# Reading an antibody interface on Pcc1, one edit at a time

The target is Pcc1, a subunit of the KEOPS complex, from Halobacteriales; the chain shown may be one domain of it. KEOPS helps make a conserved modification of transfer RNA. The binder is an antibody Fv, one heavy and one light variable domain. Every structure and every ranking here is a computer model's opinion of the interface, and none of it has been tested at the bench.

Target: MSRPHAATLVFDYADSTAARLVAASVEQELDDIEGDRTHATLTRSEASIEVRVTADDLTALRAGMNTWFSLVEVAESVAEV

Starting design, heavy then light chain: VH: EVQLQESGPSLVKPSQTLSLTCSVTGVSRDRYIVNWIRKFPGNKFEYMGYIVNSGSTDYNPSLKSRISFTRDTSKNQFYLKLNSVTTEDTATYYCAIDTLPIWGAGTTVTVSS VL: DVVMTQSPVSLPVSLGDQASISCRSSQSLLHSNGNSFLHWFLQKPGQSPKLLIYKASNRESGVPDRFSGSGSGTDFTFKISRVEAEDLGVYFCFQDLHDPITFGGGTKLEIK

Predicted starting complex, target first:
Amino acid sequence: MSRPHAATLVFDYADSTAARLVAASVEQELDDIEGDRTHATLTRSEASIEVRVTADDLTALRAGMNTWFSLVEVAESVAEV
Amino acid sequence: EVQLQESGPSLVKPSQTLSLTCSVTGVSRDRYIVNWIRKFPGNKFEYMGYIVNSGSTDYNPSLKSRISFTRDTSKNQFYLKLNSVTTEDTATYYCAIDTLPIWGAGTTVTVSS
Amino acid sequence: DVVMTQSPVSLPVSLGDQASISCRSSQSLLHSNGNSFLHWFLQKPGQSPKLLIYKASNRESGVPDRFSGSGSGTDFTFKISRVEAEDLGVYFCFQDLHDPITFGGGTKLEIK
């Protein structure tokens, strides 16, 4: 059953290795972070990653987007990108 | 200075599992990827996939049912296993770091009965 | 998979000549960030592949300035301004914009 609210976060990097390292770090967190009211999927393509967040309501969507933005920021720091 | 070295058997029989090791030295980054690539007779390269040194993997869909990558963090060694080999898997196998600036010398594997 | 087509297959030259190698891709290699994800490497017999040019036109560290690359999108060119004996071997292009990474068939640079 799809959630009615969605947003896509796109992150661009200098090369494909950077995207692969960030995606690997983010994928480790996907199952741990998802709650009852939100869901997220990760797609890596080229030198970019996309995190698609879906949620039951707009408040949950905004919270989910902020959480995943912060997690990507941490993953970027760990990958040193 | 980063160095990679492949090792493993030079001859494997059809239907067996090919096991190779990539030993990596000189990497100062906390995170990096090791790619596996093979070169068939006739100068045809095939990208096989990668493993992050933390363990995450990604495989070429053409090989996904037969291939696995693992590693031993304490030894800085990365392992390739390719199941159910045929003569078409005869190739020189390479490992390479990150965006492929540095490769190992390769190890040639012949699959023959 | 993205098909990478190199020409010529064999390029006989005299030392000191200019050499030019073409690589064409079946899909655009241009990323929205403005870079083309097309790279060139050389493999000499019995040796490891060595990256020469990355992102179409950037020389890898330690690569002499007689090597250059150009092009964008689907059509790319690799040039050696003055061929030296140490340049002989097989040159390959590859792309890492689209999964999986795919390689050209190679161009053998050899003495006439």

How does the starting design sit? Binder residues carry the prefix H: or L:, target residues have no prefix, and numbering runs sequentially along each chain. The heavy chain lies along target helix residues: H:Ile33 rests on Thr17 and Leu21, H:Val52 on Leu21, H:Ser56 on Ala24, and H:Tyr50 on Arg20. H:Arg29 hydrogen-bonds to the backbone of Ala79, while H:Asp30 sits near Glu80, a charge like its own. The light chain covers neighboring loops and strands: L:His31 meets Asp12 and Ser48, L:Phe37 lies on Asp15 and Ala47, and L:Leu97 touches Glu46. Two acids pair with target arginines, H:Asp58 with Arg44 and L:Asp99 with both Arg20 and Arg44.

Each mutant below is compared with the parent, the best design so far. The starting design is the first parent.

## 1. What does H:Val52Ala do in CDR-H2?

The mutant ranks lower, so the parent stays. In the parent, H:Val52 rests against Leu21 on the target's helix. With alanine there, the model no longer settles on a placement for the residue. Alanine is smaller and offers less greasy surface, which probably leaves Leu21 poorly covered.

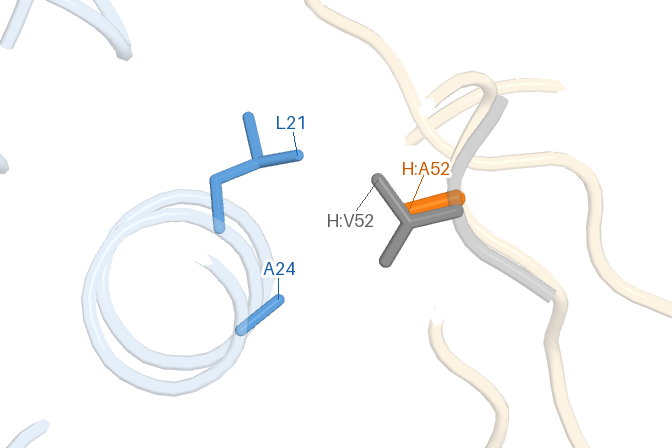
H:Val52Ala near target residues Leu21 and Ala24, with the old side chain in gray, the new one in orange and the target's residues in blue. These views use one predicted model apiece and draw its polar contacts as dashes; the discussion ignores those that don't recur across predictions.

## 2. What if L:His31Val in CDR-L1 and L:Leu97Asn in CDR-L3 come together?

The mutant ranks level with the parent, which is kept. L:His31 gives up its contact with Asp12 and its hydrogen bond to Ser48, and L:Val31 leans on Glu46 instead. L:Asn97 still lies against Glu46, as leucine did. Nearby, L:Asn33 loses its hydrogen bond to the backbone of Tyr13. The new contacts may roughly offset the lost ones, but the pair cannot show what either edit does alone.

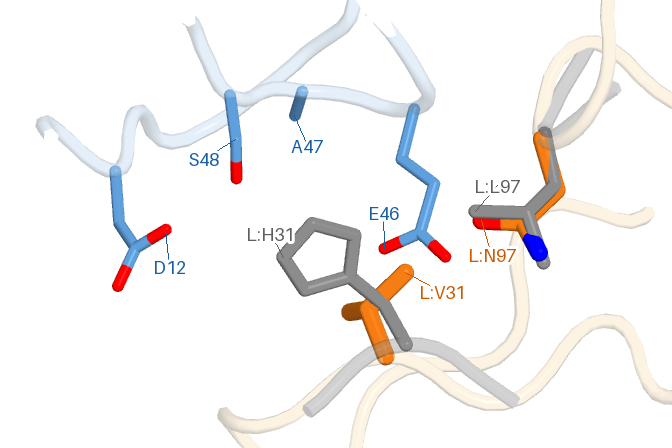
L:His31Val and L:Leu97Asn near target residues Asp12, Glu46, Ala47 and Ser48.

## 3. And L:Leu97Val on its own?

There is no real change in rank, and the parent remains. L:Leu97 rests on Glu46; L:Val97 does the same and adds a backbone-to-backbone hydrogen bond with it. Both side chains are aliphatic and similar in size, which probably explains why so little changes.

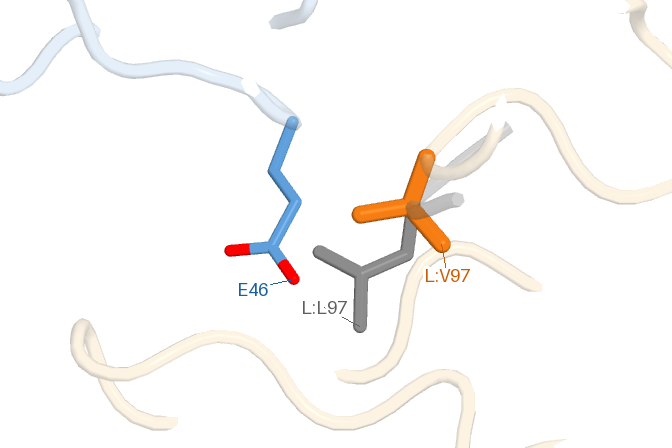
L:Leu97Val beside target residue Glu46.

## 4. How does the parent take H:Arg31Tyr in CDR-H1 with L:Asp99Ser in CDR-L3?

It is predicted to bind far worse, and both edits are dropped. H:Arg31 only grazes Leu21 and Val78 in the parent, whereas L:Asp99 holds salt bridges to Arg20 and Arg44. In the mutant, neither new residue is placed with any confidence. Serine has no charge to offer two arginines, a likely part of the trouble, though the pair leaves the share of each edit open.

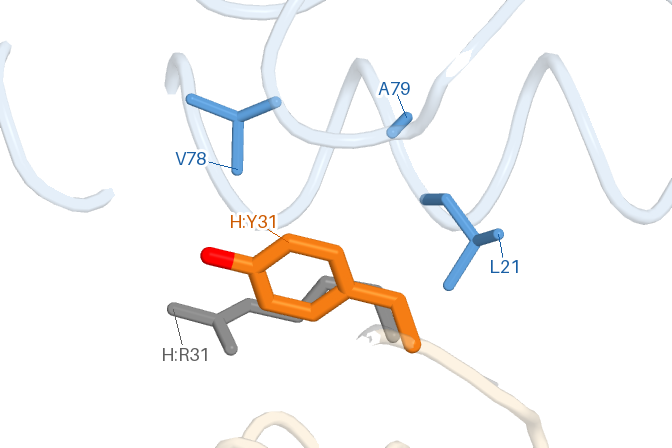
H:Arg31Tyr, with the mutant laid onto the parent's pose, near target residues Leu21, Val78 and Ala79.

## 5. What happens with L:Asp99Tyr alone?

The mutant ranks far lower, and the parent holds its place. Here the edit stands by itself, so the fall belongs to position 99. The aspartate's salt bridges to Arg20 and Arg44 are gone, and the model finds no dependable position for the tyrosine. An aromatic ring can lie against an arginine, but it brings no negative charge, which is probably what this spot misses.

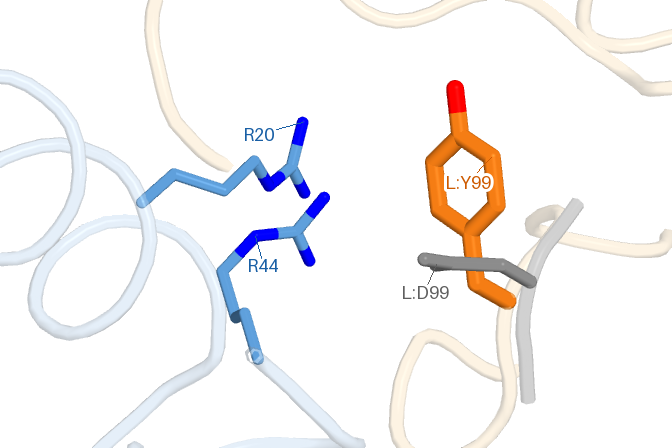
L:Asp99Tyr near target residues Arg20 and Arg44.

## 6. What do H:Asp30Lys, H:Ile33Leu and L:Lys55Met do as a set?

The mutant ranks far higher and becomes the new parent, carrying all three edits. In CDR-H1, H:Asp30 had stood near the like-charged Glu80; H:Lys30 makes only slight contact with Val78 and Glu80. H:Leu33 keeps Thr17 and Leu21 and also reaches Arg20. In CDR-L2, L:Lys55 trades a hydrogen bond to the backbone of Ala14 for L:Met55 resting on Asp15. L:His31 now hydrogen-bonds to the backbone of Glu46. Removing the clash of charges at Glu80 is a plausible help, but the set does not say which edit matters most.

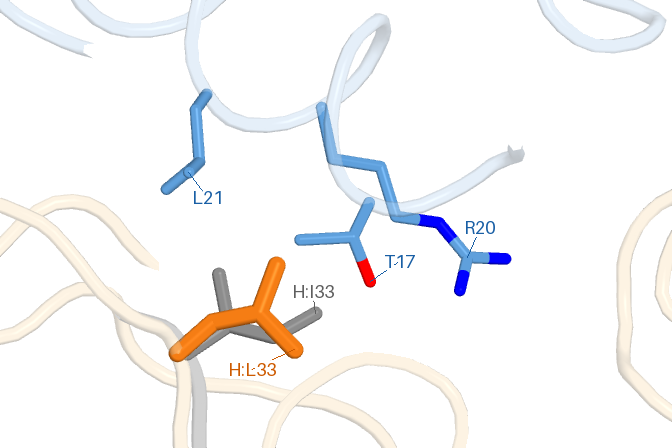
H:Ile33Leu near target residues Thr17, Arg20 and Leu21.

## 7. What if H:Arg31Gly strips the side chain from this CDR-H1 position?

The mutant ranks far lower, and the parent stays. In this parent H:Arg31 lies along Leu21 and Val78; H:Gly31 scarcely meets Leu21. The light chain loses contacts too: the hydrogen bond from L:His31, the backbone bond from L:Leu97 and the packing of L:His98, all at Glu46. Glycine has no side chain to cover the helix, which likely starts the decline.

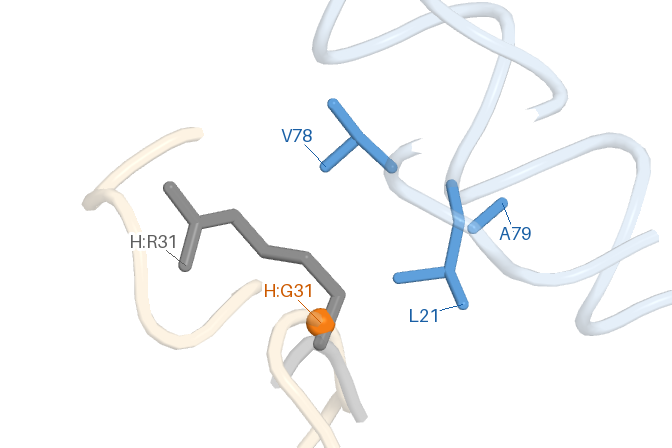
H:Arg31Gly near target residues Leu21, Val78 and Ala79.

## 8. And H:Arg31Leu at the same position?

This one ranks higher, and the edit is carried into the new parent. H:Arg31 had rested on Leu21 and Val78; H:Leu31 rests on Leu21 and Ala79, and H:Ser56 now also sits against Ala24. A greasy leucine probably suits these nonpolar neighbors better than a charged arginine does.

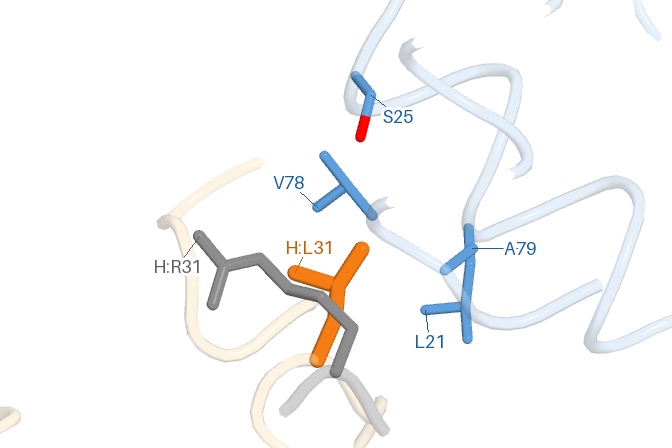
H:Arg31Leu near target residues Leu21, Ser25, Val78 and Ala79.

## 9. How do H:Pro101Asp in CDR-H3 and L:His31Asn in CDR-L1 fare together?

The mutant is predicted to bind worse, so neither edit is kept. Position H:101 has no steady contact with the target before or after. L:His31 had touched Asp12 and hydrogen-bonded to the backbone of Glu46, while L:Asn31 merely skims Ala47. H:Thr99 also loses its packing on Asp15 and Thr17, and L:His98 leaves Glu46. Asparagine is smaller than histidine, which may explain the thinner contact at position 31, but the two edits cannot be separated.

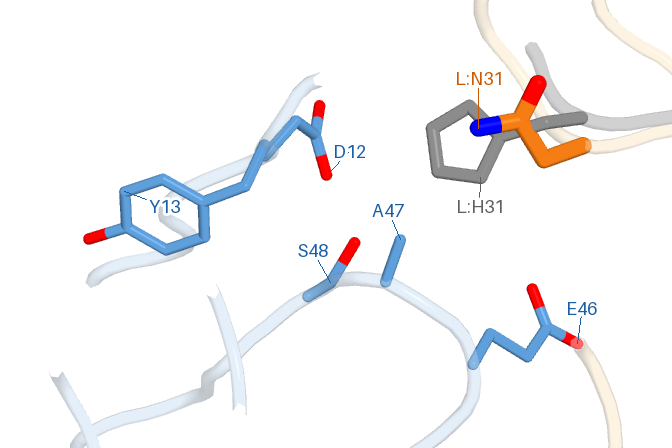
L:His31Asn near target residues Asp12, Tyr13, Glu46, Ala47 and Ser48.

## 10. Can the parent absorb H:Arg29Lys, L:Asn33Val and L:Asp99Asn at once?

No: it ranks far lower, and all three edits are dropped. H:Arg29, in CDR-H1, has only a light touch on Glu80 in this parent. L:Asn33, in CDR-L1, hydrogen-bonds to the backbone of Tyr13, and L:Asp99 bridges Arg20 and Arg44. None of the replacements is placed reliably. Asparagine resembles aspartate in size but is neutral, so the lost charge is a likely contributor, though not an isolated one.

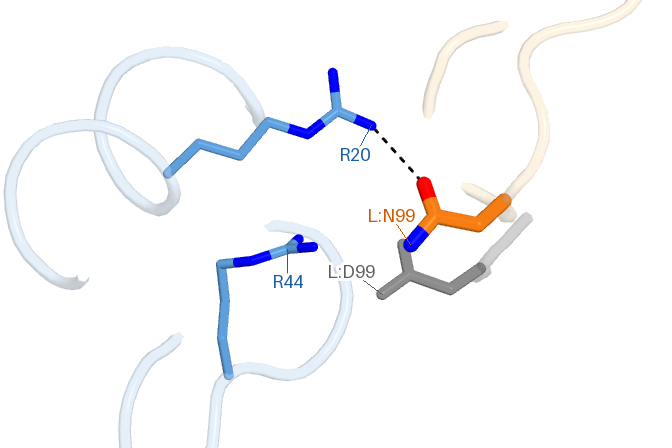
L:Asp99Asn near target residues Arg20 and Arg44.

## 11. What does L:Met55Lys do, returning CDR-L2 to its original residue?

The mutant ranks far lower, and L:Met55 remains in the parent. Methionine rests on Asp15; lysine gives that up and recovers its old hydrogen bond to the backbone of Ala14. As a single edit, this shows that methionine is favored over lysine here, at least in this parent. The contacts do not explain why the fall is so large.

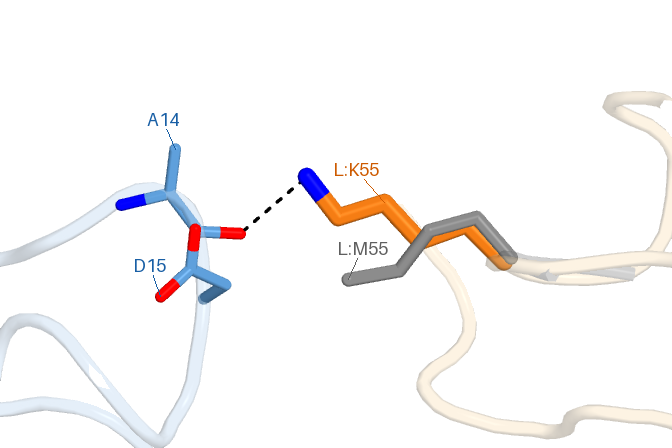
L:Met55Lys near target residues Ala14 and Asp15.

## 12. What if H:Ser56Leu puts a larger side chain in CDR-H2?

The mutant is predicted to bind far worse, and the parent stands. H:Ser56 sits against Ala24; H:Leu56 keeps that contact and adds one with Glu27. More contact does not mean a better rank here. Leucine is bulkier and nonpolar, perhaps a poor match for the charged Glu27, but the contacts alone do not settle it.

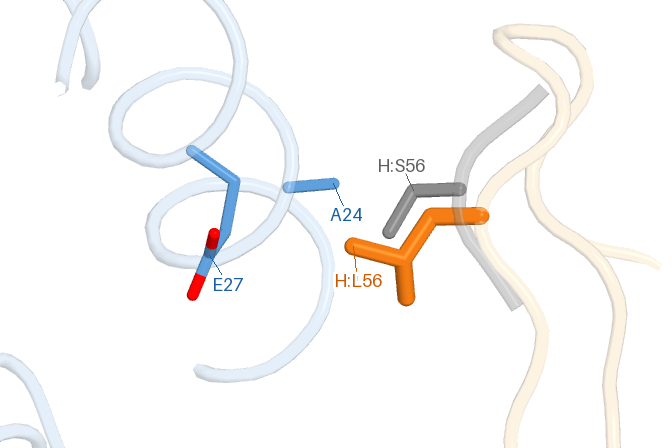
H:Ser56Leu near target residues Ala24 and Glu27.

## 13. How does the parent respond to H:Tyr50Pro in CDR-H2 with L:Phe37Ile in CDR-L1?

It ranks far lower, and neither edit survives. H:Pro50 still touches Arg20, as tyrosine did, but L:Ile37 merely brushes Ala14 and Asp15 where L:Phe37 had lain on Asp15 and Ala47. The interface shifts: H:Leu31 reaches Ser25, H:Ser54 reaches Gln28 and H:Asp58 pairs with Arg20, while H:Ser56 leaves Ala24, H:Asp98 loses its backbone hydrogen bond to Thr17 and H:Thr99 leaves Asp15. Losing two aromatic rings may be costly, but the blame cannot be divided.

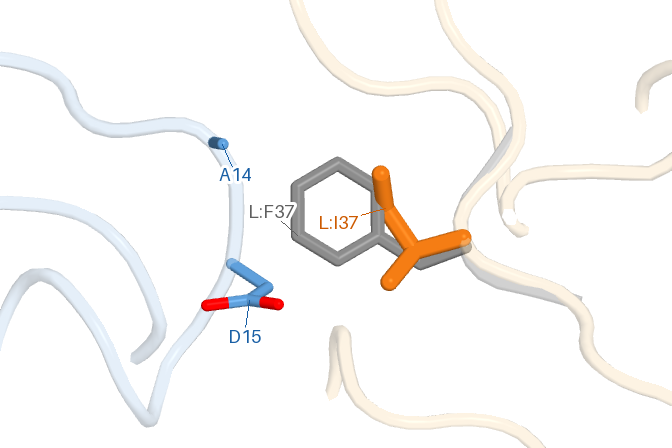
L:Phe37Ile, with the old binder laid onto the new pose, near target residues Ala14 and Asp15.

## 14. What does L:His31Tyr do in CDR-L1?

The rank is essentially unchanged, and the parent is retained. L:His31 touches Asp12 and hydrogen-bonds to the backbone of Glu46. L:Tyr31 hydrogen-bonds to Asp12, Ser48 and the backbone of Ala47, and lies on Glu46 and Ala47. Meanwhile L:Asp96 leaves its packing on Ser16, and L:Leu97 loses its backbone bond with Glu46. Those losses may cancel the gains.

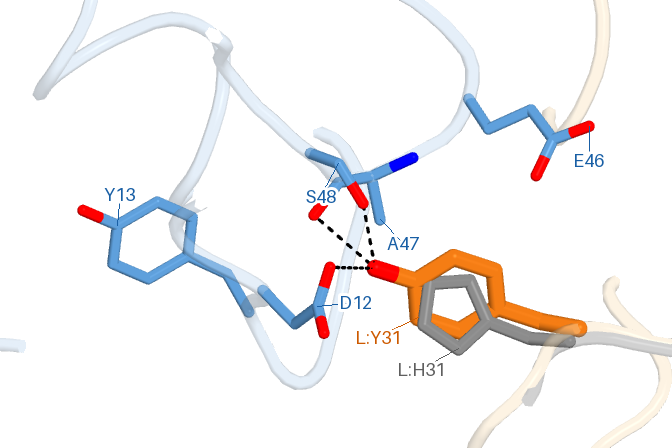
L:His31Tyr near target residues Asp12, Tyr13, Glu46, Ala47 and Ser48.

## 15. What if H:Leu31Gly, L:Phe37Tyr and L:Leu97Tyr arrive together?

The mutant ranks far lower, and the parent is untouched. It loses H:Leu31 on Leu21 and Ala79, L:Phe37 on Asp15 and Ala47, and L:Leu97 on Glu46, and the model cannot place any of the new residues firmly. Glycine again removes the side chain facing the helix, a probable factor, but the two tyrosines are not tested apart from it.

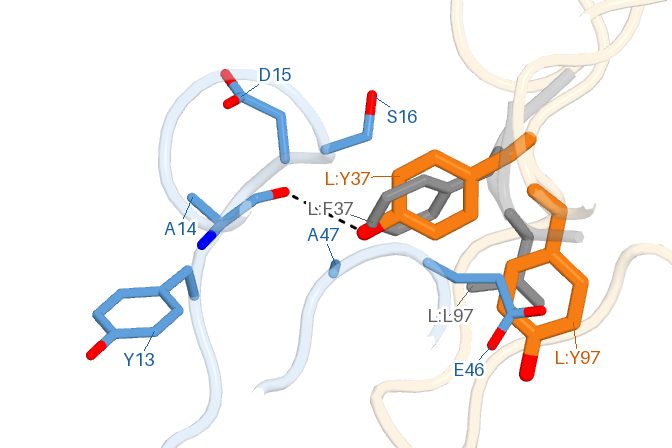
L:Phe37Tyr and L:Leu97Tyr near target residues Tyr13, Ala14, Asp15, Ser16, Glu46 and Ala47.

## 16. How do H:Val52Met in CDR-H2 and L:His31Arg in CDR-L1 do as a pair?

The pair is predicted to bind far worse, and the parent is kept. H:Val52 had rested on Leu21, and L:His31 had met Asp12 and the backbone of Glu46; neither replacement finds a trustworthy position. Arginine's charge might have been expected to suit the nearby acids, yet no such contact appears. The contacts do not tell which edit does the harm.

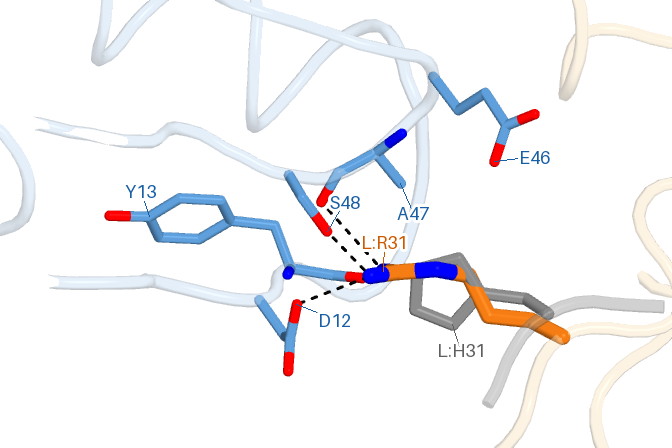
L:His31Arg near target residues Asp12, Tyr13, Glu46, Ala47 and Ser48.

## 17. What do H:Thr99Asn in CDR-H3 and L:His31Phe in CDR-L1 do together?

The mutant ranks higher and becomes the parent with both edits. H:Asn99 keeps the backbone hydrogen bond to Thr17 but gives up threonine's packing on Asp15 and Thr17. L:Phe31 loses histidine's hydrogen bond to the backbone of Glu46, yet lies across Asp12, Glu46 and Ala47. L:Ser32 gains a hydrogen bond to Asp12, and L:Asp96 now meets Ser16 through a backbone hydrogen bond instead of its side chain. Phenylalanine's broad ring probably helps cover this patch, though the gain belongs to the pair.

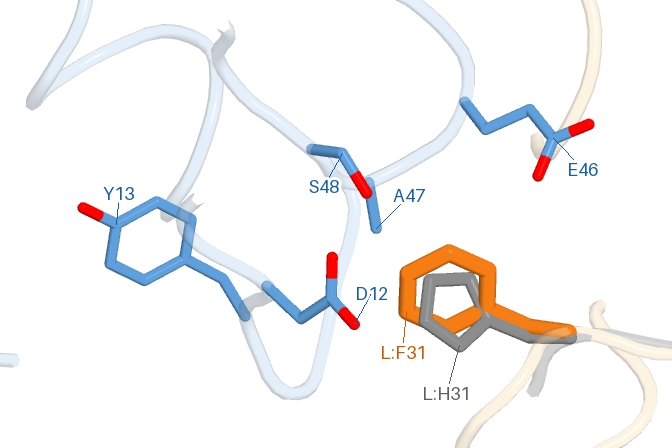
L:His31Phe near target residues Asp12, Tyr13, Glu46, Ala47 and Ser48.

## Which design stands at the end?

The last mutant is the overall best, and it ranks far higher than the starting design. It carries H:Asp30Lys, H:Arg31Leu, H:Ile33Leu, H:Thr99Asn, L:His31Phe and L:Lys55Met.

Final design, heavy then light chain: VH: EVQLQESGPSLVKPSQTLSLTCSVTGVSRKLYLVNWIRKFPGNKFEYMGYIVNSGSTDYNPSLKSRISFTRDTSKNQFYLKLNSVTTEDTATYYCAIDNLPIWGAGTTVTVSS VL: DVVMTQSPVSLPVSLGDQASISCRSSQSLLFSNGNSFLHWFLQKPGQSPKLLIYMASNRESGVPDRFSGSGSGTDFTFKISRVEAEDLGVYFCFQDLHDPITFGGGTKLEIK

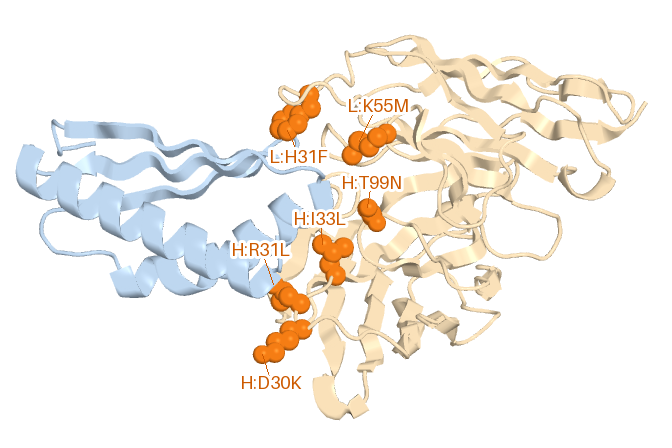
The whole final complex, with the target in pale blue, the binder in pale orange and the side chains that differ from the start as orange spheres.

## What does this target want from a binder?

The predictions favor a greasy heavy-chain face against the helix around Leu21. Position H:31 wants an aliphatic side chain: leucine ranks above arginine, and glycine alone falls far. H:Val52 should keep its size, since alanine ranks lower; methionine was tried only alongside another edit. H:Leu33 belongs to a successful set but is unproven alone. H:Ser56 should stay small, because leucine ranks far lower despite touching more of the target.

Arg20 and Arg44 call for a negative charge at L:99. Tyrosine fails there alone, and serine and asparagine fail in company. H:Asp58 also pairs with Arg44 but was never varied. Near Glu80, avoiding another acid at H:30 is sensible chemistry, though that edit was tested only within a set.

On the light chain, L:Met55 is clearly favored over lysine. L:31 accepts histidine or tyrosine about equally, and phenylalanine appears in a winning pair; asparagine and arginine appear only in losing ones. L:97 tolerates valine, resting on Glu46 much as leucine does. L:Phe37 and H:Tyr50 are best left aromatic until tested singly, since each was replaced only in combinations that fell far. Above all, the predictions warn against counting contacts: what matters is whether size, charge and greasiness suit the neighbors.